# Mutating a minibinder against a Lactobacillus crispatus phage protein

The target, a phage protein from Lactobacillus crispatus or possibly one domain of it: MTKLKYYEASADNDNFAVVEATSPGQAKYKYIQGDVVPFFEGYDNSDCEFTEVRVRRLKKLDNFEPNDTFNILKTLITQYSWTFSDGFCELDDSSYSDESLRHYLEYGDVDFQED

The starting design, a 64-residue minibinder: QRYAIYALHLPGRLLFFPVKNPEGRSPDEIIEEILDYLLETGDPEIREAVREFRERLERRRARQ

Predicted structure:
């Protein structure tokens, strides 16, 4: 295996997923089948039409293993400006530290940091 | 456009919901939409976990 490629996939709704795939067509198919990177399986996309699915390359994720949660999410936050939220607090590029991401992954940042 | 992942720490599970927010909805609105989705589509265990999560949210908001 020489390269793992990643795509952001979505349809005409507000949800999306990250997909490891060899081509844009495969990425669309995997999105509809729910064959997505584990953190991106919250919504059911099986009713989407193939022609409604749009994909976009996420080259900075290339060659991570699909289960490399920490590095995939770190890259999305720090290099794609994605935000992670628990409904109370947000983790973004400006607030990022490796420790904050580890805490988020373990506890969903619904933790104990009461103000 | 804002790309976000929302973590919901339900009893016994940590779930992630990726959301684009092209209309600029607030995080609270997005969380409520996710909870409604889970209540509509989830099995009894997930539906109960959602109710418990909402109770925690209400208690946290009431302290404000």
């Amino acid at each position: 295996m020489t390269k793992l490629k990643y795509y952001e996939a979505s349809a005409d709704n507000d949800n999306f997923a990250v997909v490891e795939a060899t081509s844009p067509g495969q990425a669309k198919y995997k999105y509809i089948q729910g064959d997505v990177v584990p953190f991106f399986e919250g919504y059911d996309n099986s009713d989407c039409e193939f022609t409604e699915v749009r994909v976009r390359r996420l080259k900075k994720l290339d060659n991570f293993e699909p289960n490399d949660t920490f590095n995939i999410l770190k890259t999305l936050i720090t290099q794609y400006s994605w935000t992670f939220s628990d409904g109370f607090c947000e983790l973004d590029d400006s607030s990022y530290s490796d420790e904050s991401l580890r805490h988020y992954l373990e506890y969903g940042d619904v933790d104990f940091q009461e103000d | 456009q804002r790309y976000a992942i929302y973590a919901l720490h339900l009893p016994g599970r940590l779930l992630f919901f990726p959301v684009k927010n092209p209309e600029g909805r607030s995080p609270d609105e997005i969380i409520e939409e996710i909870l409604d989705y889970l209540l509509e589509t989830g099995d009894p265990e997930i539906r109960e976990a959602v109710r418990e999560f909402r109770e925690r949210l209400e208690r946290r908001r009431a302290r404000q």

The site centred on a target strand running from Thr83 to Ser85, which paired backbone to backbone with the binder's first strand. Around it lay the target's aromatic Phe16, Phe39, Phe40, Tyr43, Trp82, Phe84 and Tyr104, with acidic residues such as Glu8 and Glu90 nearby. The binder's second strand and both helices also touched this surface.

Every structure and binding outcome here was computed, not measured. Each variant was made from, and compared with, the working design, meaning the best one up to that point.

## Tyr6Phe

Binder Tyr6, in the first strand, rested against target Ser85. The variant's predicted grip was about the same as before, and the mutation was not kept. Phenylalanine only grazed Ser85, while binder Leu14 and Pro18 picked up contacts with target Phe39 and Tyr43, respectively. The tyrosine hydroxyl appeared dispensable.

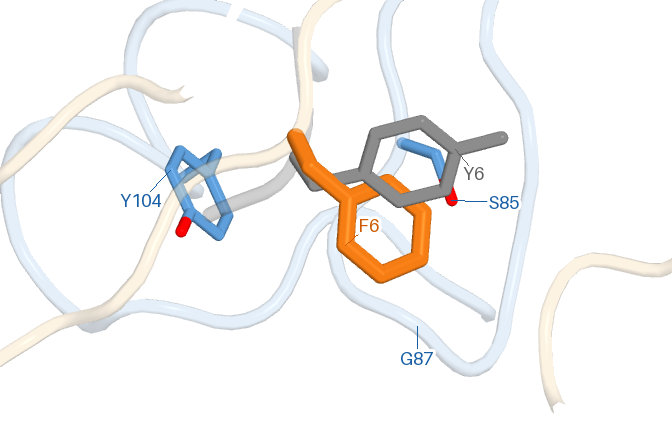
Tyr6Phe near target Ser85, Gly87 and Tyr104, with the old side chain gray, the new one orange and target residues blue. These views use one predicted model apiece and draw its polar contacts as dashes; the text follows the consensus of the predictions, so the two can differ.

## Gln1Ser and Asp28Gln

Binder Gln1 had no regular contact with the target, and Asp28, in the first helix, brushed target Gly87. The predicted strength of binding grew, and this became the working design.

Ser1 remained free, but Gln28 lay against Gly87 and hydrogen-bonded to its backbone. Binder Pro27 also reached Gly87, and binder Phe16 reached target Thr69. A longer, neutral amide may have suited this acidic loop better than a carboxylate, although neither mutation was tested alone.

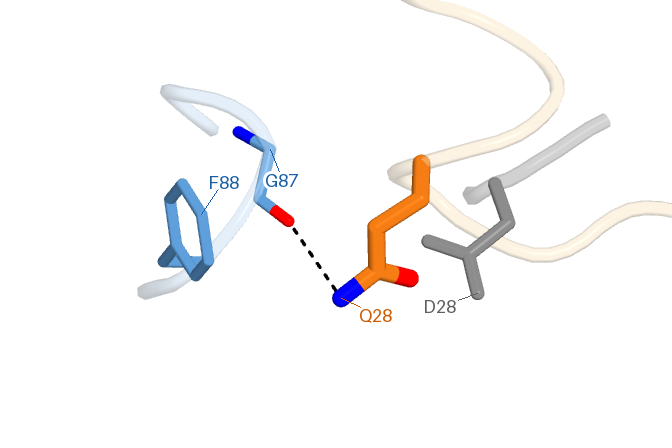
Asp28Gln beside target Gly87 and Phe88.

## Tyr3Lys, Asn21Arg and Ile46Leu

Binder Tyr3, in the first strand, hydrogen-bonded to target Glu8, lay against Glu8, Phe16 and Trp82, and paired with the Thr83 backbone. Asn21, in a loop, and Ile46, in the second helix, had no lasting contacts. Predicted affinity increased, and all three mutations were carried forward.

Lys3 formed a salt bridge with Glu8 and kept the aromatic and backbone contacts, though it sat near the positive target Arg56. Arg21 bridged to target Glu90 and hydrogen-bonded to Thr83, while Leu46 stayed clear. Charge pairing plausibly outweighed the loss of binder Lys20's packing on target Asp14 and Phe16, but no single mutation could be credited.

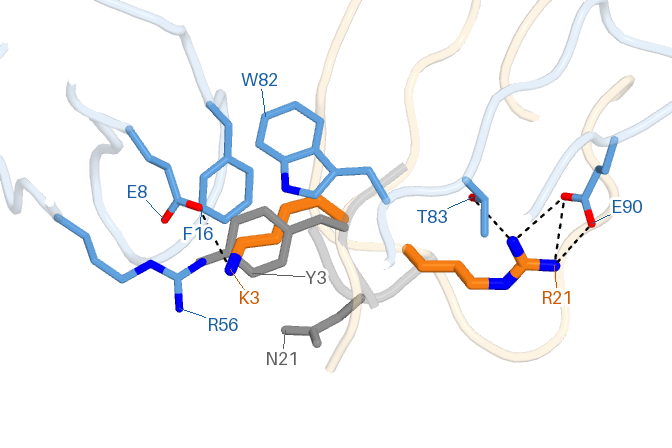
Tyr3Lys and Asn21Arg among target Glu8, Phe16, Arg56, Trp82, Thr83 and Glu90.

## Tyr6Thr

Binder Tyr6 still leaned on target Ser85. With threonine, the modelled grip was far looser, and tyrosine stayed. Thr6 scarcely reached Ser85, but phenylalanine had done no better there, so that contact did not explain the drop. The ring may have helped hold the binder's own structure in place.

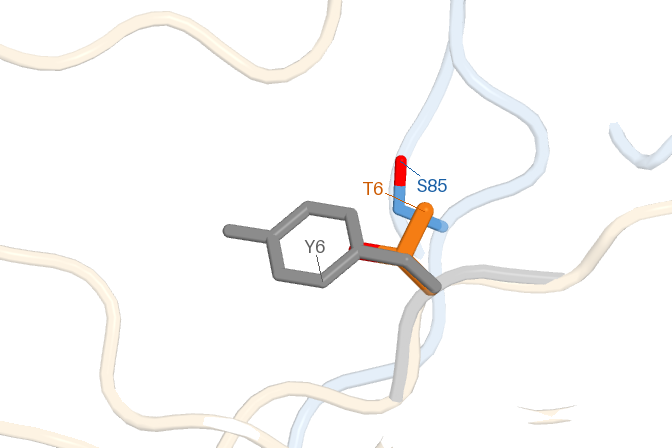
Tyr6Thr beside target Ser85.

## Lys3Tyr, Leu14Pro and Arg21Asn

Binder Lys3 and Arg21 held salt bridges to target Glu8 and Glu90, and Leu14, in the second strand, touched target Tyr104. The computed strength of binding shrank, and the variant was dropped.

Both bridges vanished, although Tyr3 hydrogen-bonded to Glu8. Asn21 only skimmed target Asp14, and Pro14 lost touch with the target. The second strand's contacts also rearranged, so either the missing charges or a proline-distorted strand could have been responsible.

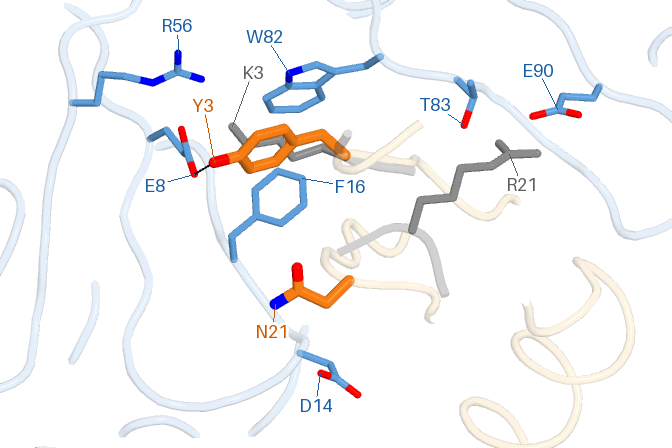
Lys3Tyr and Arg21Asn among target Glu8, Asp14, Phe16, Arg56, Trp82, Thr83 and Glu90.

## His9Pro

Binder His9, in the first strand, hydrogen-bonded with target Tyr104 and lay against it and Gly108. Predicted affinity decreased sharply, so histidine remained.

Pro9 still touched Tyr104, but the hydrogen bonds disappeared and the binder shifted, costing binder Phe16 its backbone bond to target Phe39. Proline lacks a backbone NH and restricts strand geometry, which probably unsettled the fit.

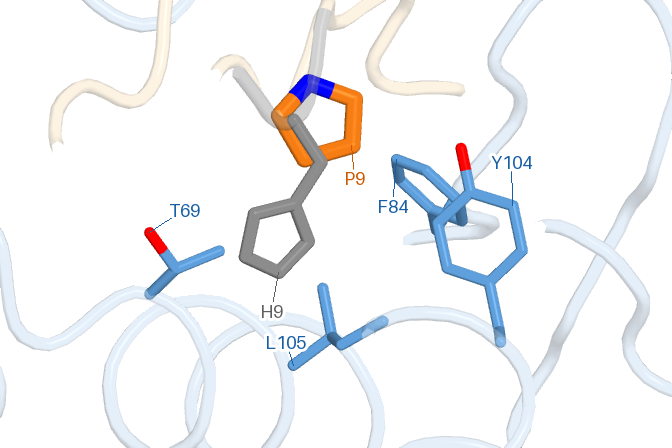
His9Pro near target Thr69, Phe84, Tyr104 and Leu105, with the old binder superimposed on the new pose.

## Tyr37Trp

Binder Tyr37, in the first helix, packed against target Tyr43 and hydrogen-bonded to the Asp44 backbone. The variant's expected grip was looser, and it was set aside. Trp37 lost that bond and hardly met Tyr43, suggesting that the larger ring could not reproduce the placement of tyrosine and its hydroxyl.

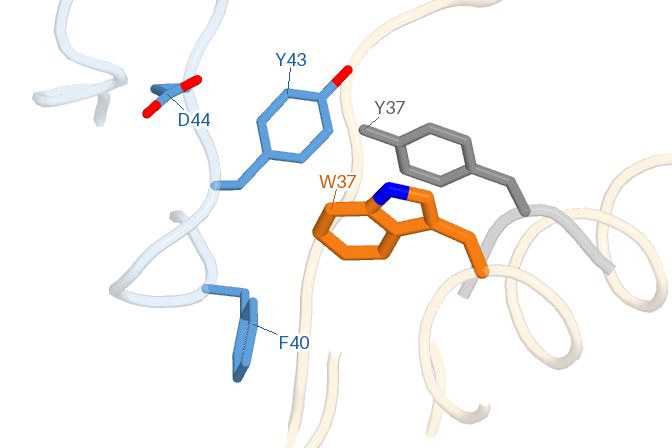
Tyr37Trp near target Phe40, Tyr43 and Asp44.

## Phe17Asp and Arg63Lys

Binder Phe17, in the second strand, covered target Gly42 and Tyr43, while Arg63, late in the second helix, had no settled partner. The predicted strength of binding shrank greatly, and neither mutation was kept.

No reliable binding arrangement emerged. Replacing a hydrophobic ring with a carboxylate near an acidic loop seemed the likelier cause, though the two mutations were not separated.

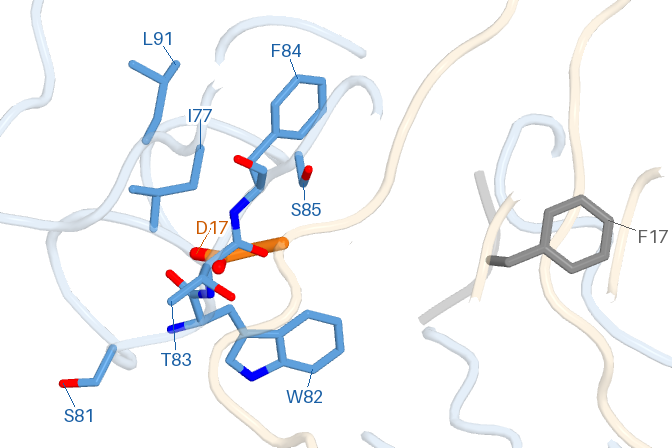
Phe17Asp, with the variant overlaid on the earlier design's pose, shown with target Ser81 through Ser85, Ile77 and Leu91.

## His9Glu

Binder His9 again started against target Tyr104 and Gly108, hydrogen-bonded to the former. Computed affinity decreased steeply, and the working design stood. The variant could not be placed on the target with confidence. Glutamate may have been repelled by the nearby target Glu106 and Asp109.

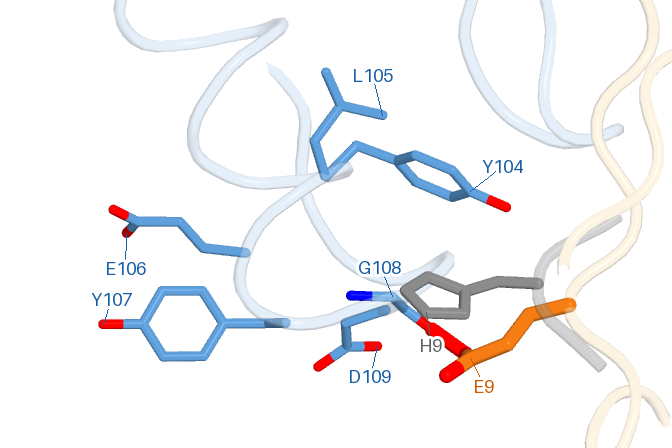
His9Glu alongside target residues Tyr104 through Asp109.

## Ala7Tyr, Pro27Lys and Arg63Tyr

Binder Ala7, in the first strand, nestled against target Phe84 and Tyr104 and paired with the Ser85 backbone. Pro27 touched target Gly87, and Arg63 was unengaged. The predicted grip was much looser, and the variant was discarded.

Its placement was too uncertain to read contacts from. Tyrosine might have overfilled alanine's small space, but the other mutations could also have contributed.

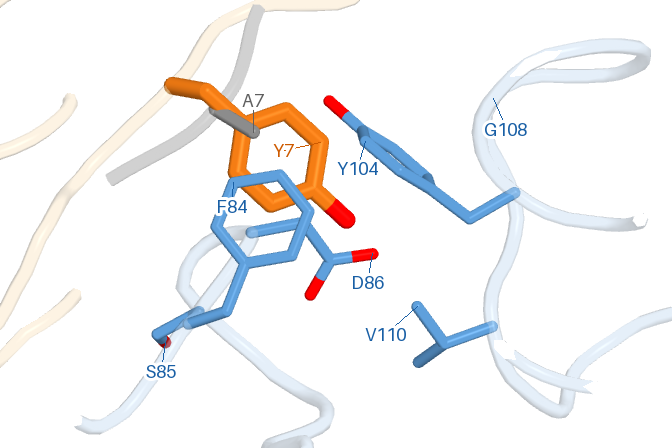
Ala7Tyr near target Phe84, Ser85, Asp86, Tyr104, Gly108 and Val110.

## Ile5Val, Arg13Lys and Arg63His

Binder Ile5, in the first strand, pressed against target Trp82 and Phe84 and paired with the Thr83 and Ser85 backbone. Neither Arg13 nor Arg63 had a consistent contact. The modelled strength of binding shrank, so none was adopted.

Val5 kept those interactions and added target Leu73, while Lys13 and His63 stayed free. The contacts offered no clear explanation, though valine may have filled the hydrophobic space less completely.

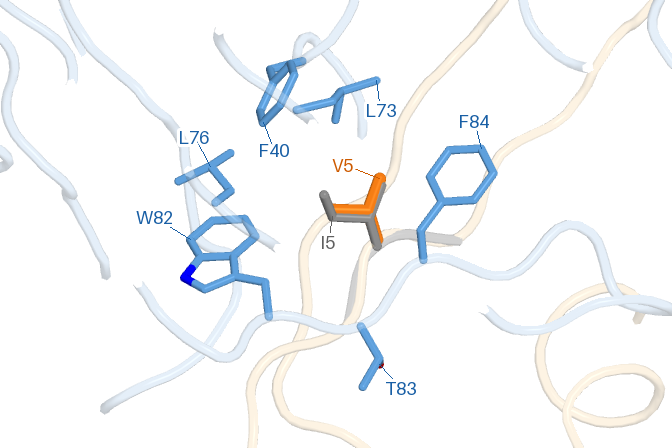
Ile5Val among target Phe40, Leu73, Leu76, Trp82, Thr83 and Phe84.

## Phe16Tyr

Binder Phe16, in the second strand, sat among target Phe39, Phe40, Thr69, Leu73 and Phe84, with a backbone bond to Phe39. Predicted affinity decreased, and phenylalanine stayed. Tyr16 lost both that bond and the Thr69 contact. The mostly nonpolar pocket probably had little room and no good partner for a hydroxyl.

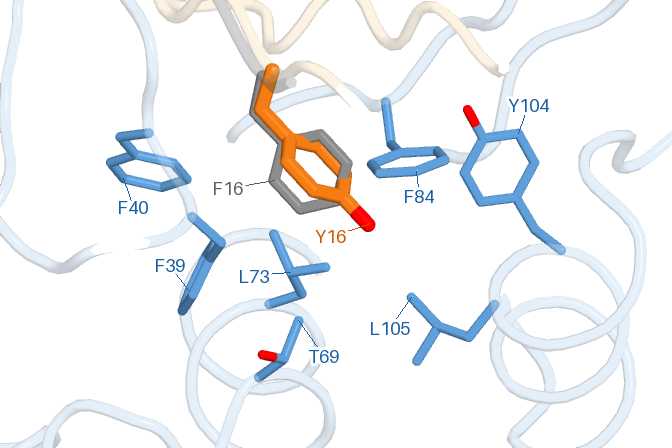
Phe16Tyr among target Phe39, Phe40, Thr69, Leu73, Phe84, Tyr104 and Leu105.

## Leu15Tyr and Ile31Arg

Binder Leu15, in the second strand, grazed target Phe39 and Glu41, and Ile31, in the first helix, grazed target Gly87. The computed grip was far looser, and the pair was dropped.

Tyr15 leaned on Glu41, Arg31 only skirted target Asp86 through Phe88, and binder Phe16 lost its backbone bond to Phe39. These changes seemed small for such a drop, so the binder's internal packing may also have suffered.

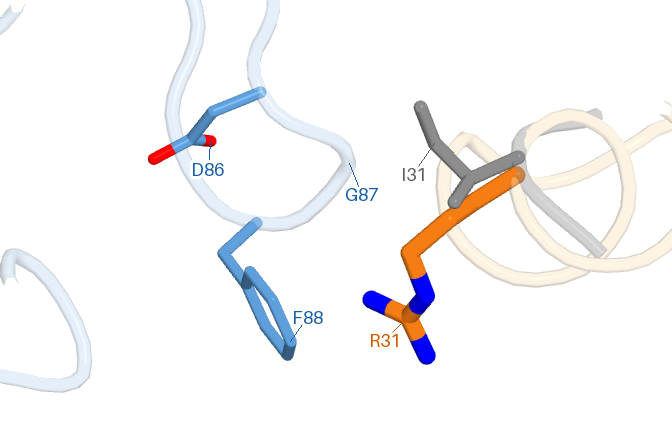
Ile31Arg near target Asp86, Gly87 and Phe88.

## Ile5Ala and Arg63Gln

Binder Ile5 lay against target Trp82 and Phe84, while Arg63 still lacked a partner. The expected strength of binding shrank considerably, and the working design was unchanged.

Ala5 kept the strand pairing and Phe84 but no longer reached Trp82, and binder Phe16 lost target Thr69. Gln63 made no lasting contact. Together with valine, this suggested a growing cost as position 5 got smaller, although both variants also replaced Arg63.

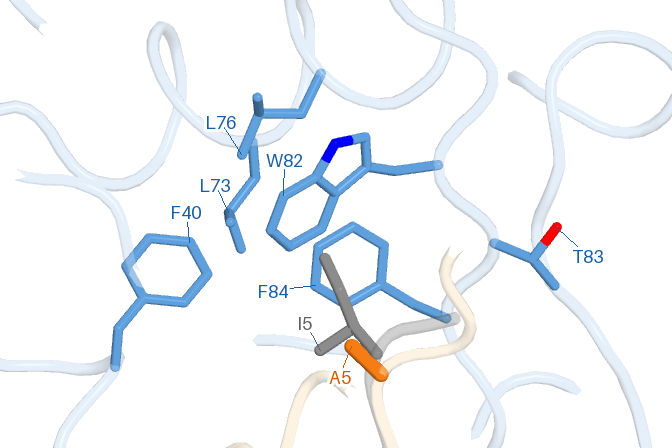
Ile5Ala among target Phe40, Leu73, Leu76, Trp82, Thr83 and Phe84.

## Tyr6Leu

Binder Tyr6 rested on target Ser85. With leucine, predicted affinity decreased, and tyrosine was retained. Leu6 hardly touched Ser85, and contacts shifted elsewhere, including loss of binder Pro18's backbone bond to target Phe16. Since phenylalanine had been tolerated and threonine had not, an aromatic ring seemed to matter more than hydrophobicity alone.

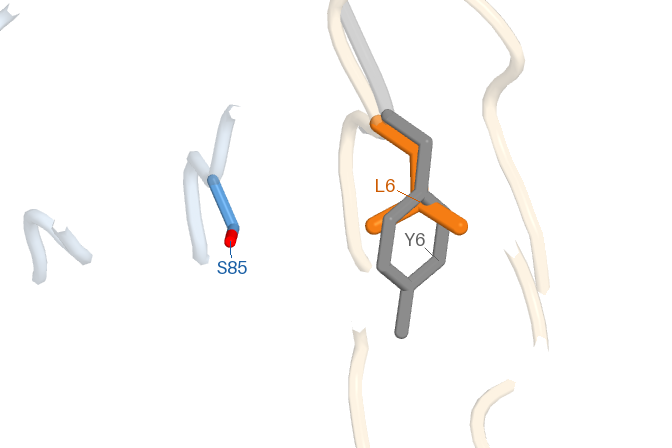
Tyr6Leu beside target Ser85.

## Val19Leu

Binder Val19, in the second strand, touched target Tyr43. The variant's predicted grip was tighter, and it became the working design. Leu19 kept that contact, and binder Phe16 gained a backbone bond to target Gly42. The longer side chain may have seated the strand better against this loop.

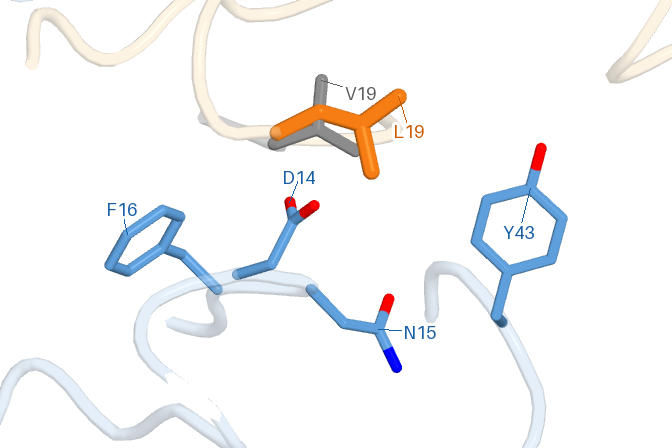
Val19Leu near target Asp14, Asn15, Phe16 and Tyr43.

## Ala4Val, His9Arg and Leu15Arg

Binder Ala4 brushed target Thr83, His9 lay against target Tyr104 and Gly108, and Leu15 grazed target Phe39 and Glu41. The computed strength of binding persisted at about the same level, and the mutations were not kept.

Val4 packed against Thr83. Arg9 kept Gly108 and exchanged Tyr104 for a hydrogen bond to the target Leu105 backbone. Arg15 lay on Glu41 and bonded to the target Gly42 backbone, while binder Arg63 lost a contact it had by then formed with target Glu114. Gains and losses may have cancelled.

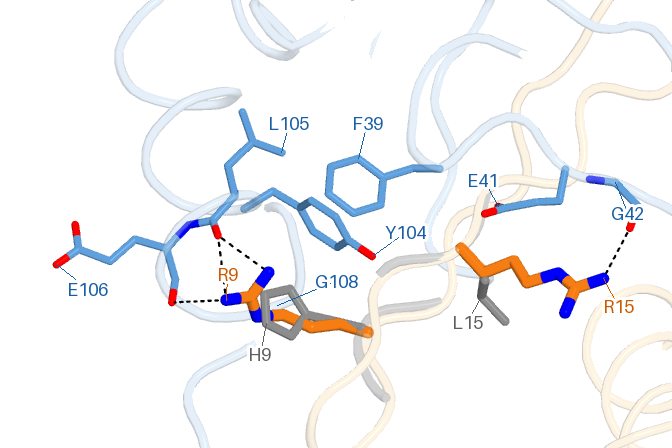
His9Arg and Leu15Arg near target Phe39, Glu41, Gly42, Tyr104, Leu105, Glu106 and Gly108.

## The final design

The best design overall: SRKAIYALHLPGRLLFFPLKRPEGRSPQEIIEEILDYLLETGDPELREAVREFRERLERRRARQ

It carried Gln1Ser, Tyr3Lys, Val19Leu, Asn21Arg, Asp28Gln and Ile46Leu. It was predicted to bind far more strongly than the starting design, with a confidently modelled interface.

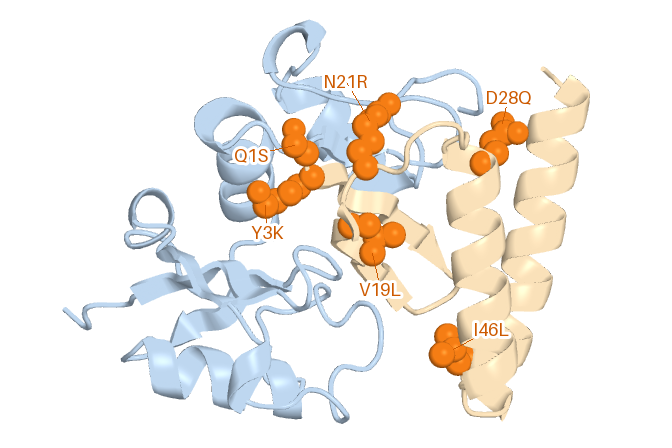
The final complex, with the target pale blue, the binder pale orange and side chains that differ from the start as orange spheres.

## What this target wants from a binder

The predictions favored a first strand paired with target Thr83 and Ser85, anchored by hydrophobic side chains: binder Ile5 against target Trp82 and Phe84, and binder Phe16 in the pocket by target Phe39, Phe40 and Leu73. They also favored an aromatic ring at binder position 6, and Leu19 and Tyr37 against target Tyr43. Binder position 9 took histidine or, alongside other mutations, arginine.

Around this core, the favored design met the target's acids with positive charge. Binder Lys3 paired with target Glu8, Arg21 with Glu90, Arg56 with Asp109, and Arg60 with Asp86 and Asp111, though none of these bridges was tested alone. Neutral binder Gln28 lay against target Gly87.

The predictions argued against threonine or leucine at binder position 6, proline or glutamate at 9, tyrosine at 16 and tryptophan at 37. Less certainly, because other mutations came with them, they disfavored shrinking Ile5, enlarging Ala7 and replacing Phe17 with an acid.